User: The site on this acyl carrier protein from Nitrosomonas marina mixes greasy helical surfaces with acidic and basic side chains. How can an antibody Fv cover the former while accommodating the charges?
Target: MSANKVVKGILSEKLGVDRRSIRMESRIGDDLGADSLKYLEIIIALESGLDIRIEDADAEKVVTVRDLLDVVRNEVDLKRQAKAA
Starting Fv: VH: QVQLVQSGAEVKKPGSSVKVSCKASGGSFSDYRIGWVRQAPGQGLEWVGSVFPEFGVPNYARKFQGRVTITADKSSNIAYMELTSLRFEDTAVYYCARVVFGLSLSEPISRYIYVDVWGQGTTVTVSS VL: QSALTQPPSASGSPGQSVTISCTGTYNDARRLNAVSWYQQHAGKVPKLMIFEDSKRPSGVPDRFSGSKSGNTASLTVSGLQAEDEADYYCSSRAGGPTDLVFGGGTKLTVL

Co-folded model of the target and the binder:
Amino acid sequence: MSANKVVKGILSEKLGVDRRSIRMESRIGDDLGADSLKYLEIIIALESGLDIRIEDADAEKVVTVRDLLDVVRNEVDLKRQAKAA
Amino acid sequence: QVQLVQSGAEVKKPGSSVKVSCKASGGSFSDYRIGWVRQAPGQGLEWVGSVFPEFGVPNYARKFQGRVTITADKSSNIAYMELTSLRFEDTAVYYCARVVFGLSLSEPISRYIYVDVWGQGTTVTVSS
Amino acid sequence: QSALTQPPSASGSPGQSVTISCTGTYNDARRLNAVSWYQQHAGKVPKLMIFEDSKRPSGVPDRFSGSKSGNTASLTVSGLQAEDEADYYCSSRAGGPTDLVFGGGTKLTVL
Repeated sequence: MSANKVVKGILSEKLGVDRRSIRMESRIGDDLGADSLKYLEIIIALESGLDIRIEDADAEKVVTVRDLLDVVRNEVDLKRQAKAA
Repeated sequence: QVQLVQSGAEVKKPGSSVKVSCKASGGSFSDYRIGWVRQAPGQGLEWVGSVFPEFGVPNYARKFQGRVTITADKSSNIAYMELTSLRFEDTAVYYCARVVFGLSLSEPISRYIYVDVWGQGTTVTVSS
Repeated sequence: QSALTQPPSASGSPGQSVTISCTGTYNDARRLNAVSWYQQHAGKVPKLMIFEDSKRPSGVPDRFSGSKSGNTASLTVSGLQAEDEADYYCSSRAGGPTDLVFGGGTKLTVL
């Protein structure tokens, strides 16, 4: 399952929004309605589902769906590199 | 109430493989990782790994990397652990476990992960 | 070679209180992640006694209490009863986000 599908799926489930309305430029707070607690729930769902660590500093910089997807892809890539070592 | 029911005891020779199943009844695997914990005779609890059934993403403890495969079929609510190249030291009871994760709001705020439901255990004996 | 250190044994007489420690080292924030505790009677499956440091599942008596300060978690069993004789394990998240680690276990003897 691609990172794009996973991220959109979790956003849709946790925020109660239609997956088809989620765009890369959508703001997770302003456009999709996440408050701070709900955003942390999304981060934890991604970490546990994908077995990745998202550092607080990286999570704090996320504004859009594209930002979140970029963080997730980077962590998946780092996990793949660490496993190969 | 959720129950985890495991497959029966196995007796295996060194170098062979074992596959243990774990079926959830009275509930679903959704939103949980399904983990495996083993306990050799007279020893403590040891984490083997887990899978997130919705995404099929596994985690394996370093000790087992390369010898273990953990999978799940979310439609049937069955998870599997396969351990290969069995050694005498793999003799243990293998527990499946429903793993809960989330955010603790206690000060300081922290992430938690724990087992809330245990299977009955499957004894795997490696004997020549 | 657990990241969580427990004493190998503890003991007390009926009616007394016993505290079992669980000390960890992690590379983040210098704080122990949220801790859970499991009771295991001989030949039985483990049972969750405490989660999120201090919460009790339904059906666990309130004489079992958990706390955490700094890098040490504690399980206290008050009003000790013969049935409390068991092995006790602490557990927390390890280095990886879905890795669990268990302490080495503490054998509690009721004298």

Reply: Each replacement can be judged against the parent, the best design so far. All structures and outcomes here come from computational prediction, and none is measured. Numbering is sequential along the heavy chain (HC), light chain (LC) and target; residues without a chain label are the target's.

User: HC Asp31, in CDR-H1, sits near Glu13. What does D31T do?

Reply: Predicted binding is improved, and this variant becomes the parent. Threonine only grazes Glu13, so the gain probably comes from removing repulsion between two carboxylates.

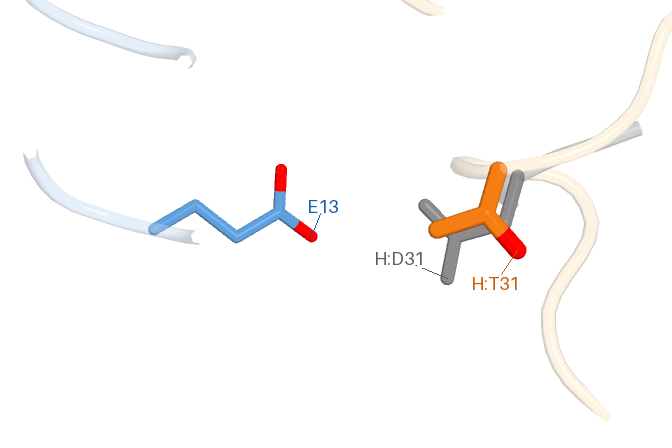
HC D31T beside Glu13, with the old side chain gray, the new one orange and target residues blue. The close-ups each come from a single predicted structure, whose polar contacts are dashed; only those that persist from model to model count as bonds in the text.

User: HC Phe55 in CDR-H2 covers Met1, Val6, Ile10, Gly49 and Leu50, while HC Leu103 in CDR-H3 touches Leu40 and Ile44. What about F55W with L103F?

Reply: The pair is predicted to be helpful and is carried forward. HC Trp55 covers the same patch, and HC Phe103 adds Leu37 and Glu41, though HC Asn59 loses its hydrogen bond to Asp51. Broader nonpolar contact may explain the gain, but this variant cannot apportion the credit.

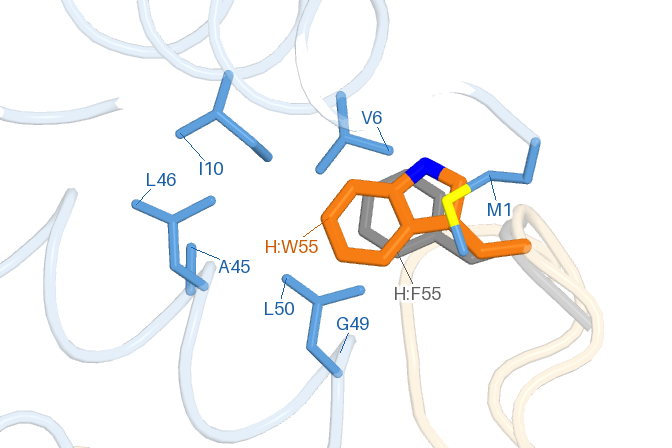
HC F55W against Met1, Val6, Ile10, Gly49 and Leu50.

User: HC Arg111 in CDR-H3 forms salt bridges with Glu47 and Asp56, hydrogen-bonds to the Ile54 backbone and touches Ile44 and Arg53. Suppose R111K accompanies HC W55F on the nonpolar patch?

Reply: Predicted binding is reduced. Lysine keeps only Ile44 and the Glu47 bridge, and HC Phe55 misses Leu50. Elsewhere, hydrogen bonds form to Asp51 and Arg53 while one to Gly49 disappears. Lysine's single amine may be unable to replace arginine's branched bonding.

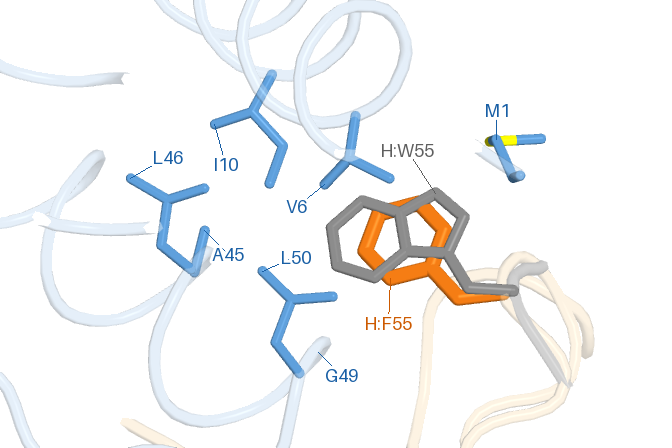
HC W55F near Met1, Val6, Ile10, Gly49 and Leu50.

User: And HC W55F alone, where tryptophan covers Met1, Val6, Ile10, Gly49 and Leu50?

Reply: It is predicted to be harmless, and the parent stays. Phenylalanine reaches the same residues, so one ring seems sufficient. That points to HC L103F for the earlier gain and HC R111K for the last loss.

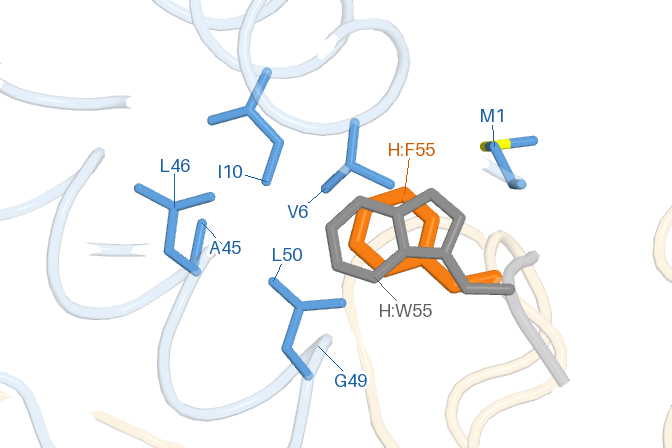
HC W55F with Met1, Val6, Ile10, Gly49 and Leu50.

User: HC Thr31 just brushes Glu13. What happens with T31D?

Reply: Predicted binding is sharply reduced, and the complex has no reliable arrangement. Renewed repulsion from Glu13 fits the direction, though hardly the size, since the starting design docks with this aspartate.

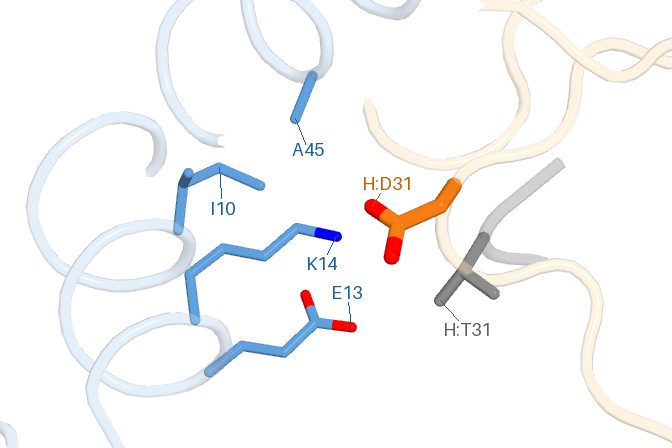
HC T31D laid onto the parent's pose near Ile10, Glu13 and Lys14.

User: HC Phe52 rests on Gly49, HC Trp55 on the nonpolar patch and HC Phe101 on Ser48. How do F52S, W55F and F101K fare together?

Reply: They are predicted to be very harmful, leaving the docking uncertain. W55F is tolerated alone, so suspicion falls on the other two, which strip away rings and may bury a charge.

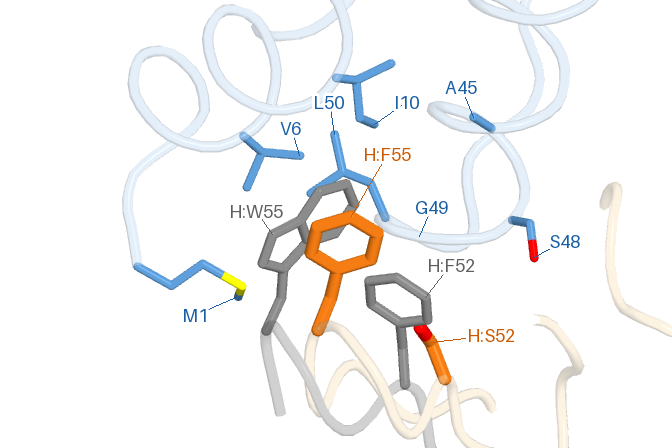
HC W55F and F52S near Val6, Ile10, Ser48, Gly49 and Leu50.

User: HC Leu105 skims Leu37 and Leu40. LC Thr98, in CDR-L3, touches Ser48 and hydrogen-bonds to Asp51 through both backbone and side chain. What about HC L105Y with LC T98A?

Reply: Predicted binding is greatly reduced, with no trustworthy complex. Alanine lacks the hydroxyl that bonds to Asp51, and tyrosine may crowd the leucines. Either could be responsible.

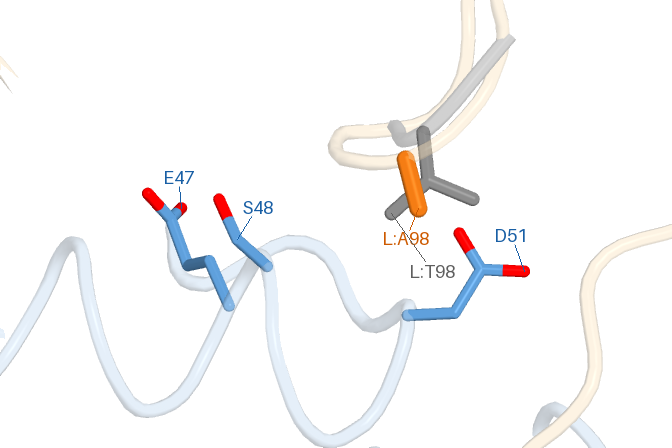
LC T98A beside Glu47, Ser48 and Asp51.

User: Consider HC W55E on the nonpolar patch, HC F103H where the ring meets Leu37, Leu40, Glu41 and Ile44, and LC T98R at Asp51.

Reply: This combination is predicted to be severely harmful, and its placement is unresolved. Two greasy contacts turn polar, which probably costs desolvation, and arginine may be too long for threonine's niche. Their individual effects are unknown.

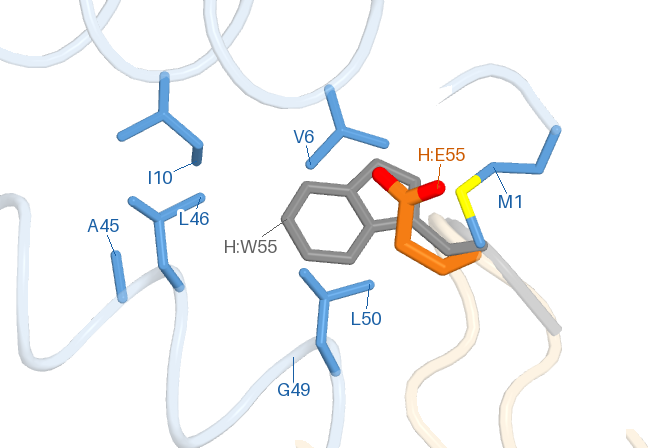
HC W55E laid onto the parent's pose near Met1, Val6, Ile10 and Leu50.

User: HC Val99 and HC Glu107, both in CDR-H3, make no steady target contact. What if V99Q and E107D join HC W55F on the nonpolar patch?

Reply: Predicted binding is greatly improved, making this the new parent. HC Phe55 keeps the patch, neither other new residue steadily touches the target, and HC Arg111 loses its Asp56 bridge and its packing against Glu47. The contacts do not explain the gain. Since W55F alone is neutral, one or both loop replacements may act on the shape of CDR-H3.

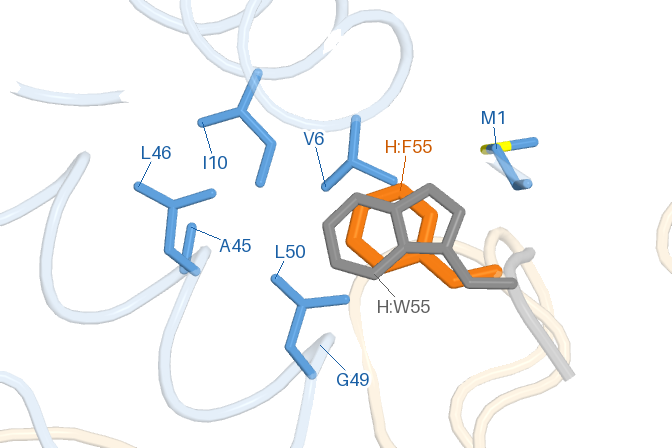
HC W55F over Met1, Val6, Ile10, Gly49 and Leu50.

User: HC Phe52 lies against Gly49. How does F52V do?

Reply: It is predicted to be strongly harmful. Valine still touches Gly49, so the contacts offer no explanation. Its branching next to the backbone might fit this position poorly.

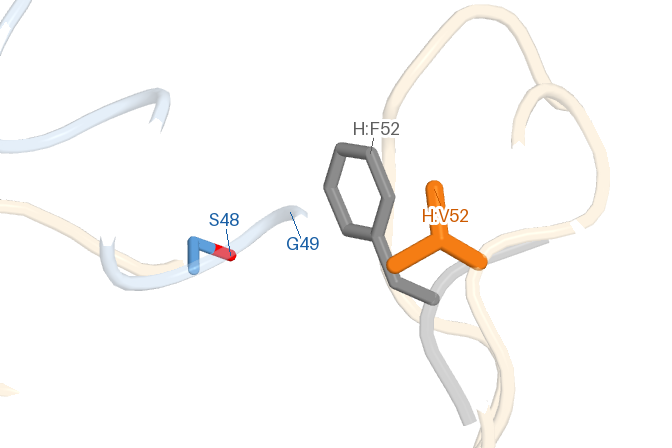
HC F52V beside Ser48 and Gly49.

User: What about HC F52S at that Gly49 contact, together with HC T31L, where threonine grazes Glu13?

Reply: Predicted binding is essentially unchanged, so the parent stays. Serine touches Gly49 and leucine packs against Glu13, while HC Arg33 gains packing on Ser48 and HC Arg111 regains Asp56. A ring at HC 52 thus seems dispensable here, although the added contacts could mask a cost.

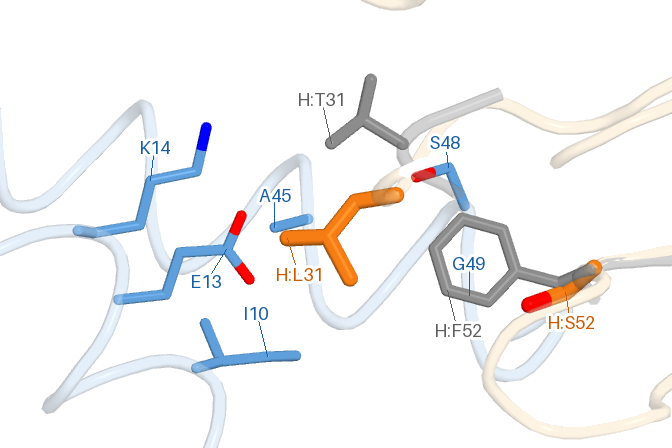
HC T31L and F52S near Glu13, Ser48 and Gly49.

User: HC Phe101 now touches Ile44, Glu47 and Ser48. HC Arg111 bridges to Glu47 and lies against Ile44 and Arg53, and LC Pro97 meets Asp51, Ile52 and Arg53. What follows from HC F101L, HC R111K and LC P97L?

Reply: Predicted binding is heavily reduced, and no dependable pose emerges. Lysine is already suspect, but losing a flat ring or proline's rigidity could also contribute.

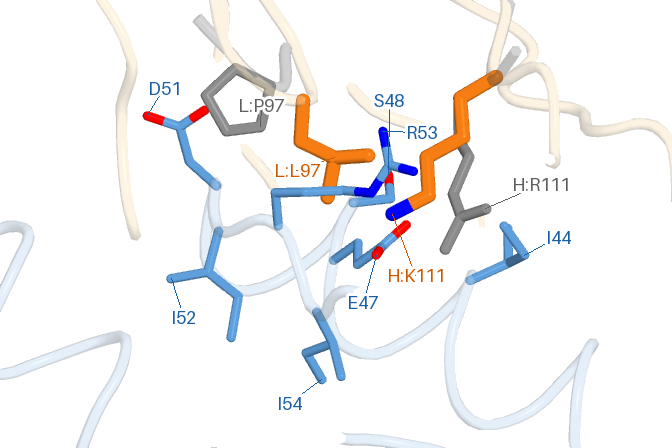
HC R111K and LC P97L laid onto the parent's pose near Glu47, Asp51, Ile52 and Arg53.

User: And HC R111N alone, at the arginine that pairs with Glu47?

Reply: On its own it is predicted to be very harmful, with the binding mode left undefined. Short, neutral asparagine cannot form the salt bridge and probably falls short of Ile44. Arginine appears valuable despite the like charge of Arg53 nearby.

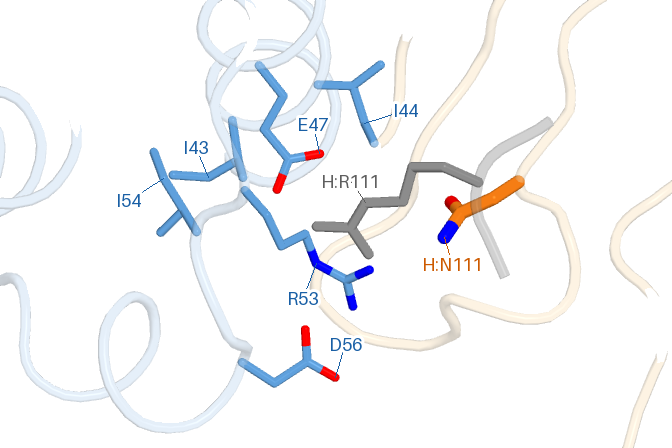
HC R111N laid onto the parent's pose near Ile44, Glu47, Arg53 and Asp56.

User: HC Arg33 hydrogen-bonds to the Ser48 backbone, and HC Asn59 touches Asp51. What do R33I and N59R give?

Reply: Predicted binding is much reduced, without a credible docked structure. Isoleucine's side chain cannot make that hydrogen bond. The new arginine could pair with Asp51 but might also face Lys79 and Lys83, so the cause remains open.

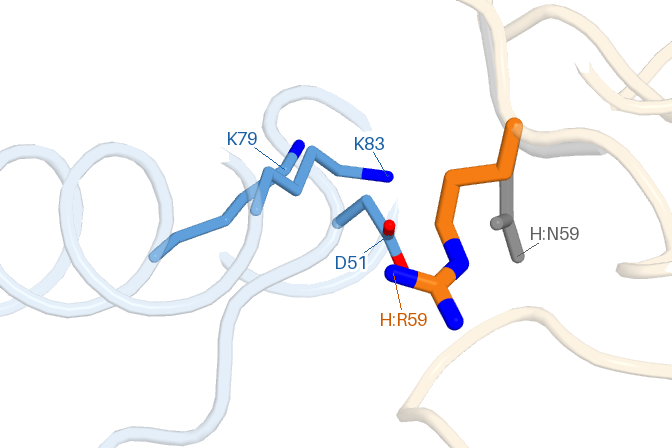
HC N59R laid onto the parent's pose near Asp51, Lys79 and Lys83.

User: Suppose HC R33Y, at the Ser48 backbone bond, comes with HC F101L, at Ile44, Glu47 and Ser48?

Reply: Together they are predicted to be highly harmful, and the pose is uncertain. Both alter contacts around Ser48, which may need a close fit, but neither is tested alone.

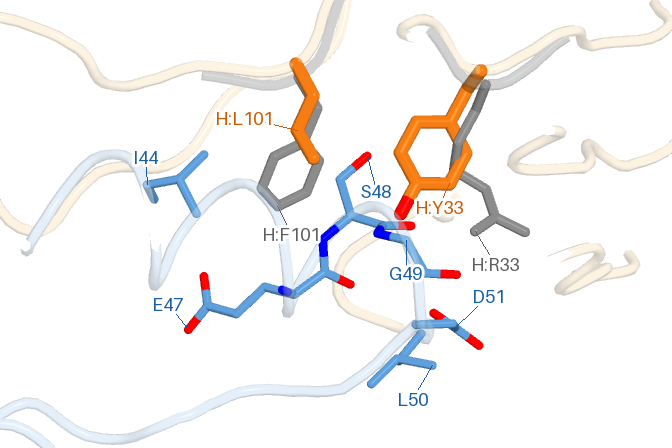
HC R33Y and F101L laid onto the parent's pose near Ile44, Glu47 and Ser48.

User: HC Phe103 covers Leu40, Glu41 and Ile44, HC Arg111 pairs with Glu47, and LC Thr98 bonds to Asp51. What about HC F103V, HC R111Q and LC T98R?

Reply: Predicted binding is steeply reduced, and the Fv finds no convincing position. The variant shrinks a nonpolar contact and removes both a salt bridge and a hydroxyl, any of which might matter.

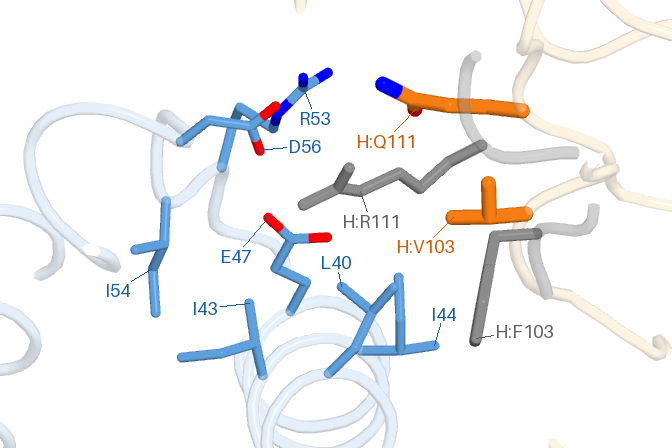
HC R111Q and F103V laid onto the parent's pose near Leu40, Ile44 and Glu47.

User: HC Leu105 makes only glancing contact with Leu37. How does L105I compare?

Reply: It is predicted to be harmless but no better, so it is not kept. Isoleucine touches Leu37 just as lightly, as one might expect of an isomer at the interface's edge.

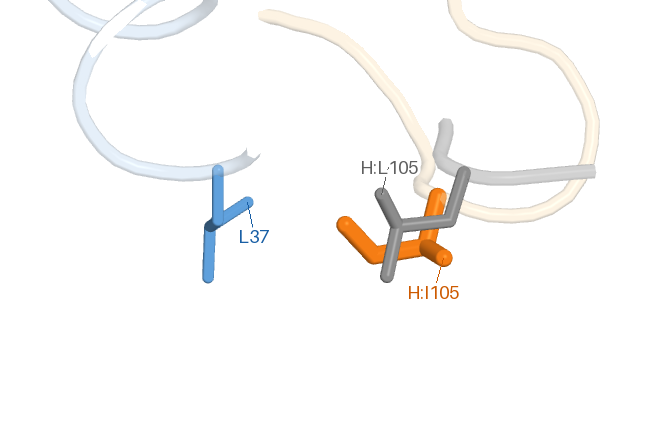
HC L105I beside Leu37.

User: HC Phe101 sits against Ile44, Glu47 and Ser48. What does F101Y change?

Reply: Predicted binding is about unchanged, and the parent stands. Tyrosine keeps the packing and adds a hydrogen bond to Glu47, while LC Arg93 is no longer close to the like-charged Arg53. The new bond may merely repay the cost of taking its partners out of water.

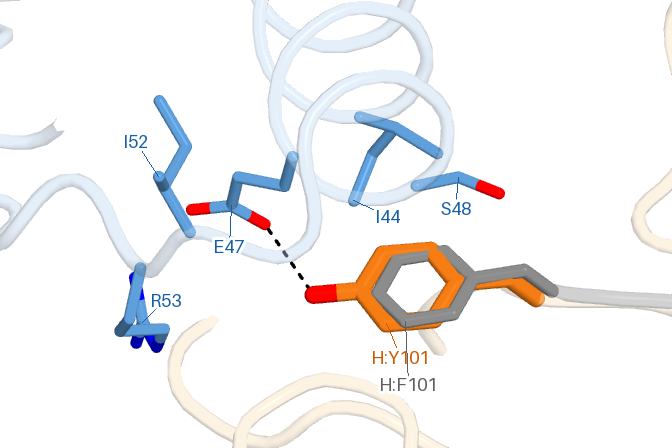
HC F101Y near Ile44, Glu47 and Ser48.

User: Which design is best overall?

Reply: The one carrying HC D31T, V99Q, L103F and E107D, with HC Phe55 restored. Its predicted binding is greatly improved over the start, and its interface is modelled with confidence.
Final Fv: VH: QVQLVQSGAEVKKPGSSVKVSCKASGGSFSTYRIGWVRQAPGQGLEWVGSVFPEFGVPNYARKFQGRVTITADKSSNIAYMELTSLRFEDTAVYYCARQVFGFSLSDPISRYIYVDVWGQGTTVTVSS VL: QSALTQPPSASGSPGQSVTISCTGTYNDARRLNAVSWYQQHAGKVPKLMIFEDSKRPSGVPDRFSGSKSGNTASLTVSGLQAEDEADYYCSSRAGGPTDLVFGGGTKLTVL

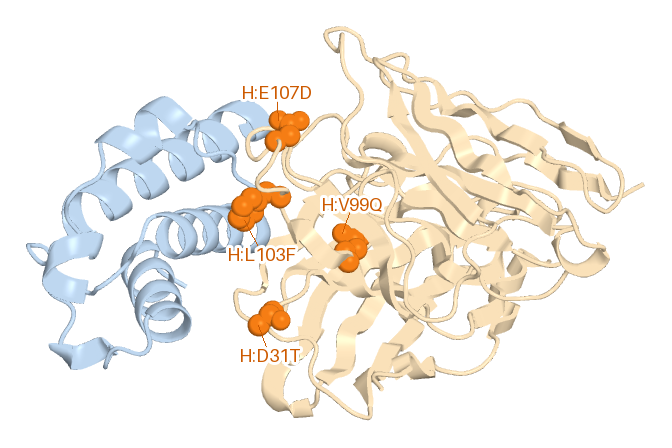
The final complex, with the target pale blue, the binder pale orange and side chains that differ from the start as orange spheres.

User: So what does this target want from a binder?

Reply: The predictions favor aromatic cover for its nonpolar surfaces: phenylalanine or tryptophan at HC 55 over Met1, Val6, Ile10 and Leu50, phenylalanine at HC 103 over Leu40 and Ile44, and phenylalanine or tyrosine at HC 101. They also favor arginine at HC 111 for Glu47, a neutral residue at HC 31 beside Glu13, and the pairing of HC Gln99 and HC Asp107, which seems to act indirectly.

HC Arg33 at the Ser48 backbone, LC Thr98 at Asp51 and LC Pro97 beside it look worth keeping, though they change only in combinations. The predictions argue against aspartate at HC 31, valine at HC 52 and shorter residues at HC 111, and, less directly, against polar side chains on the greasy patches.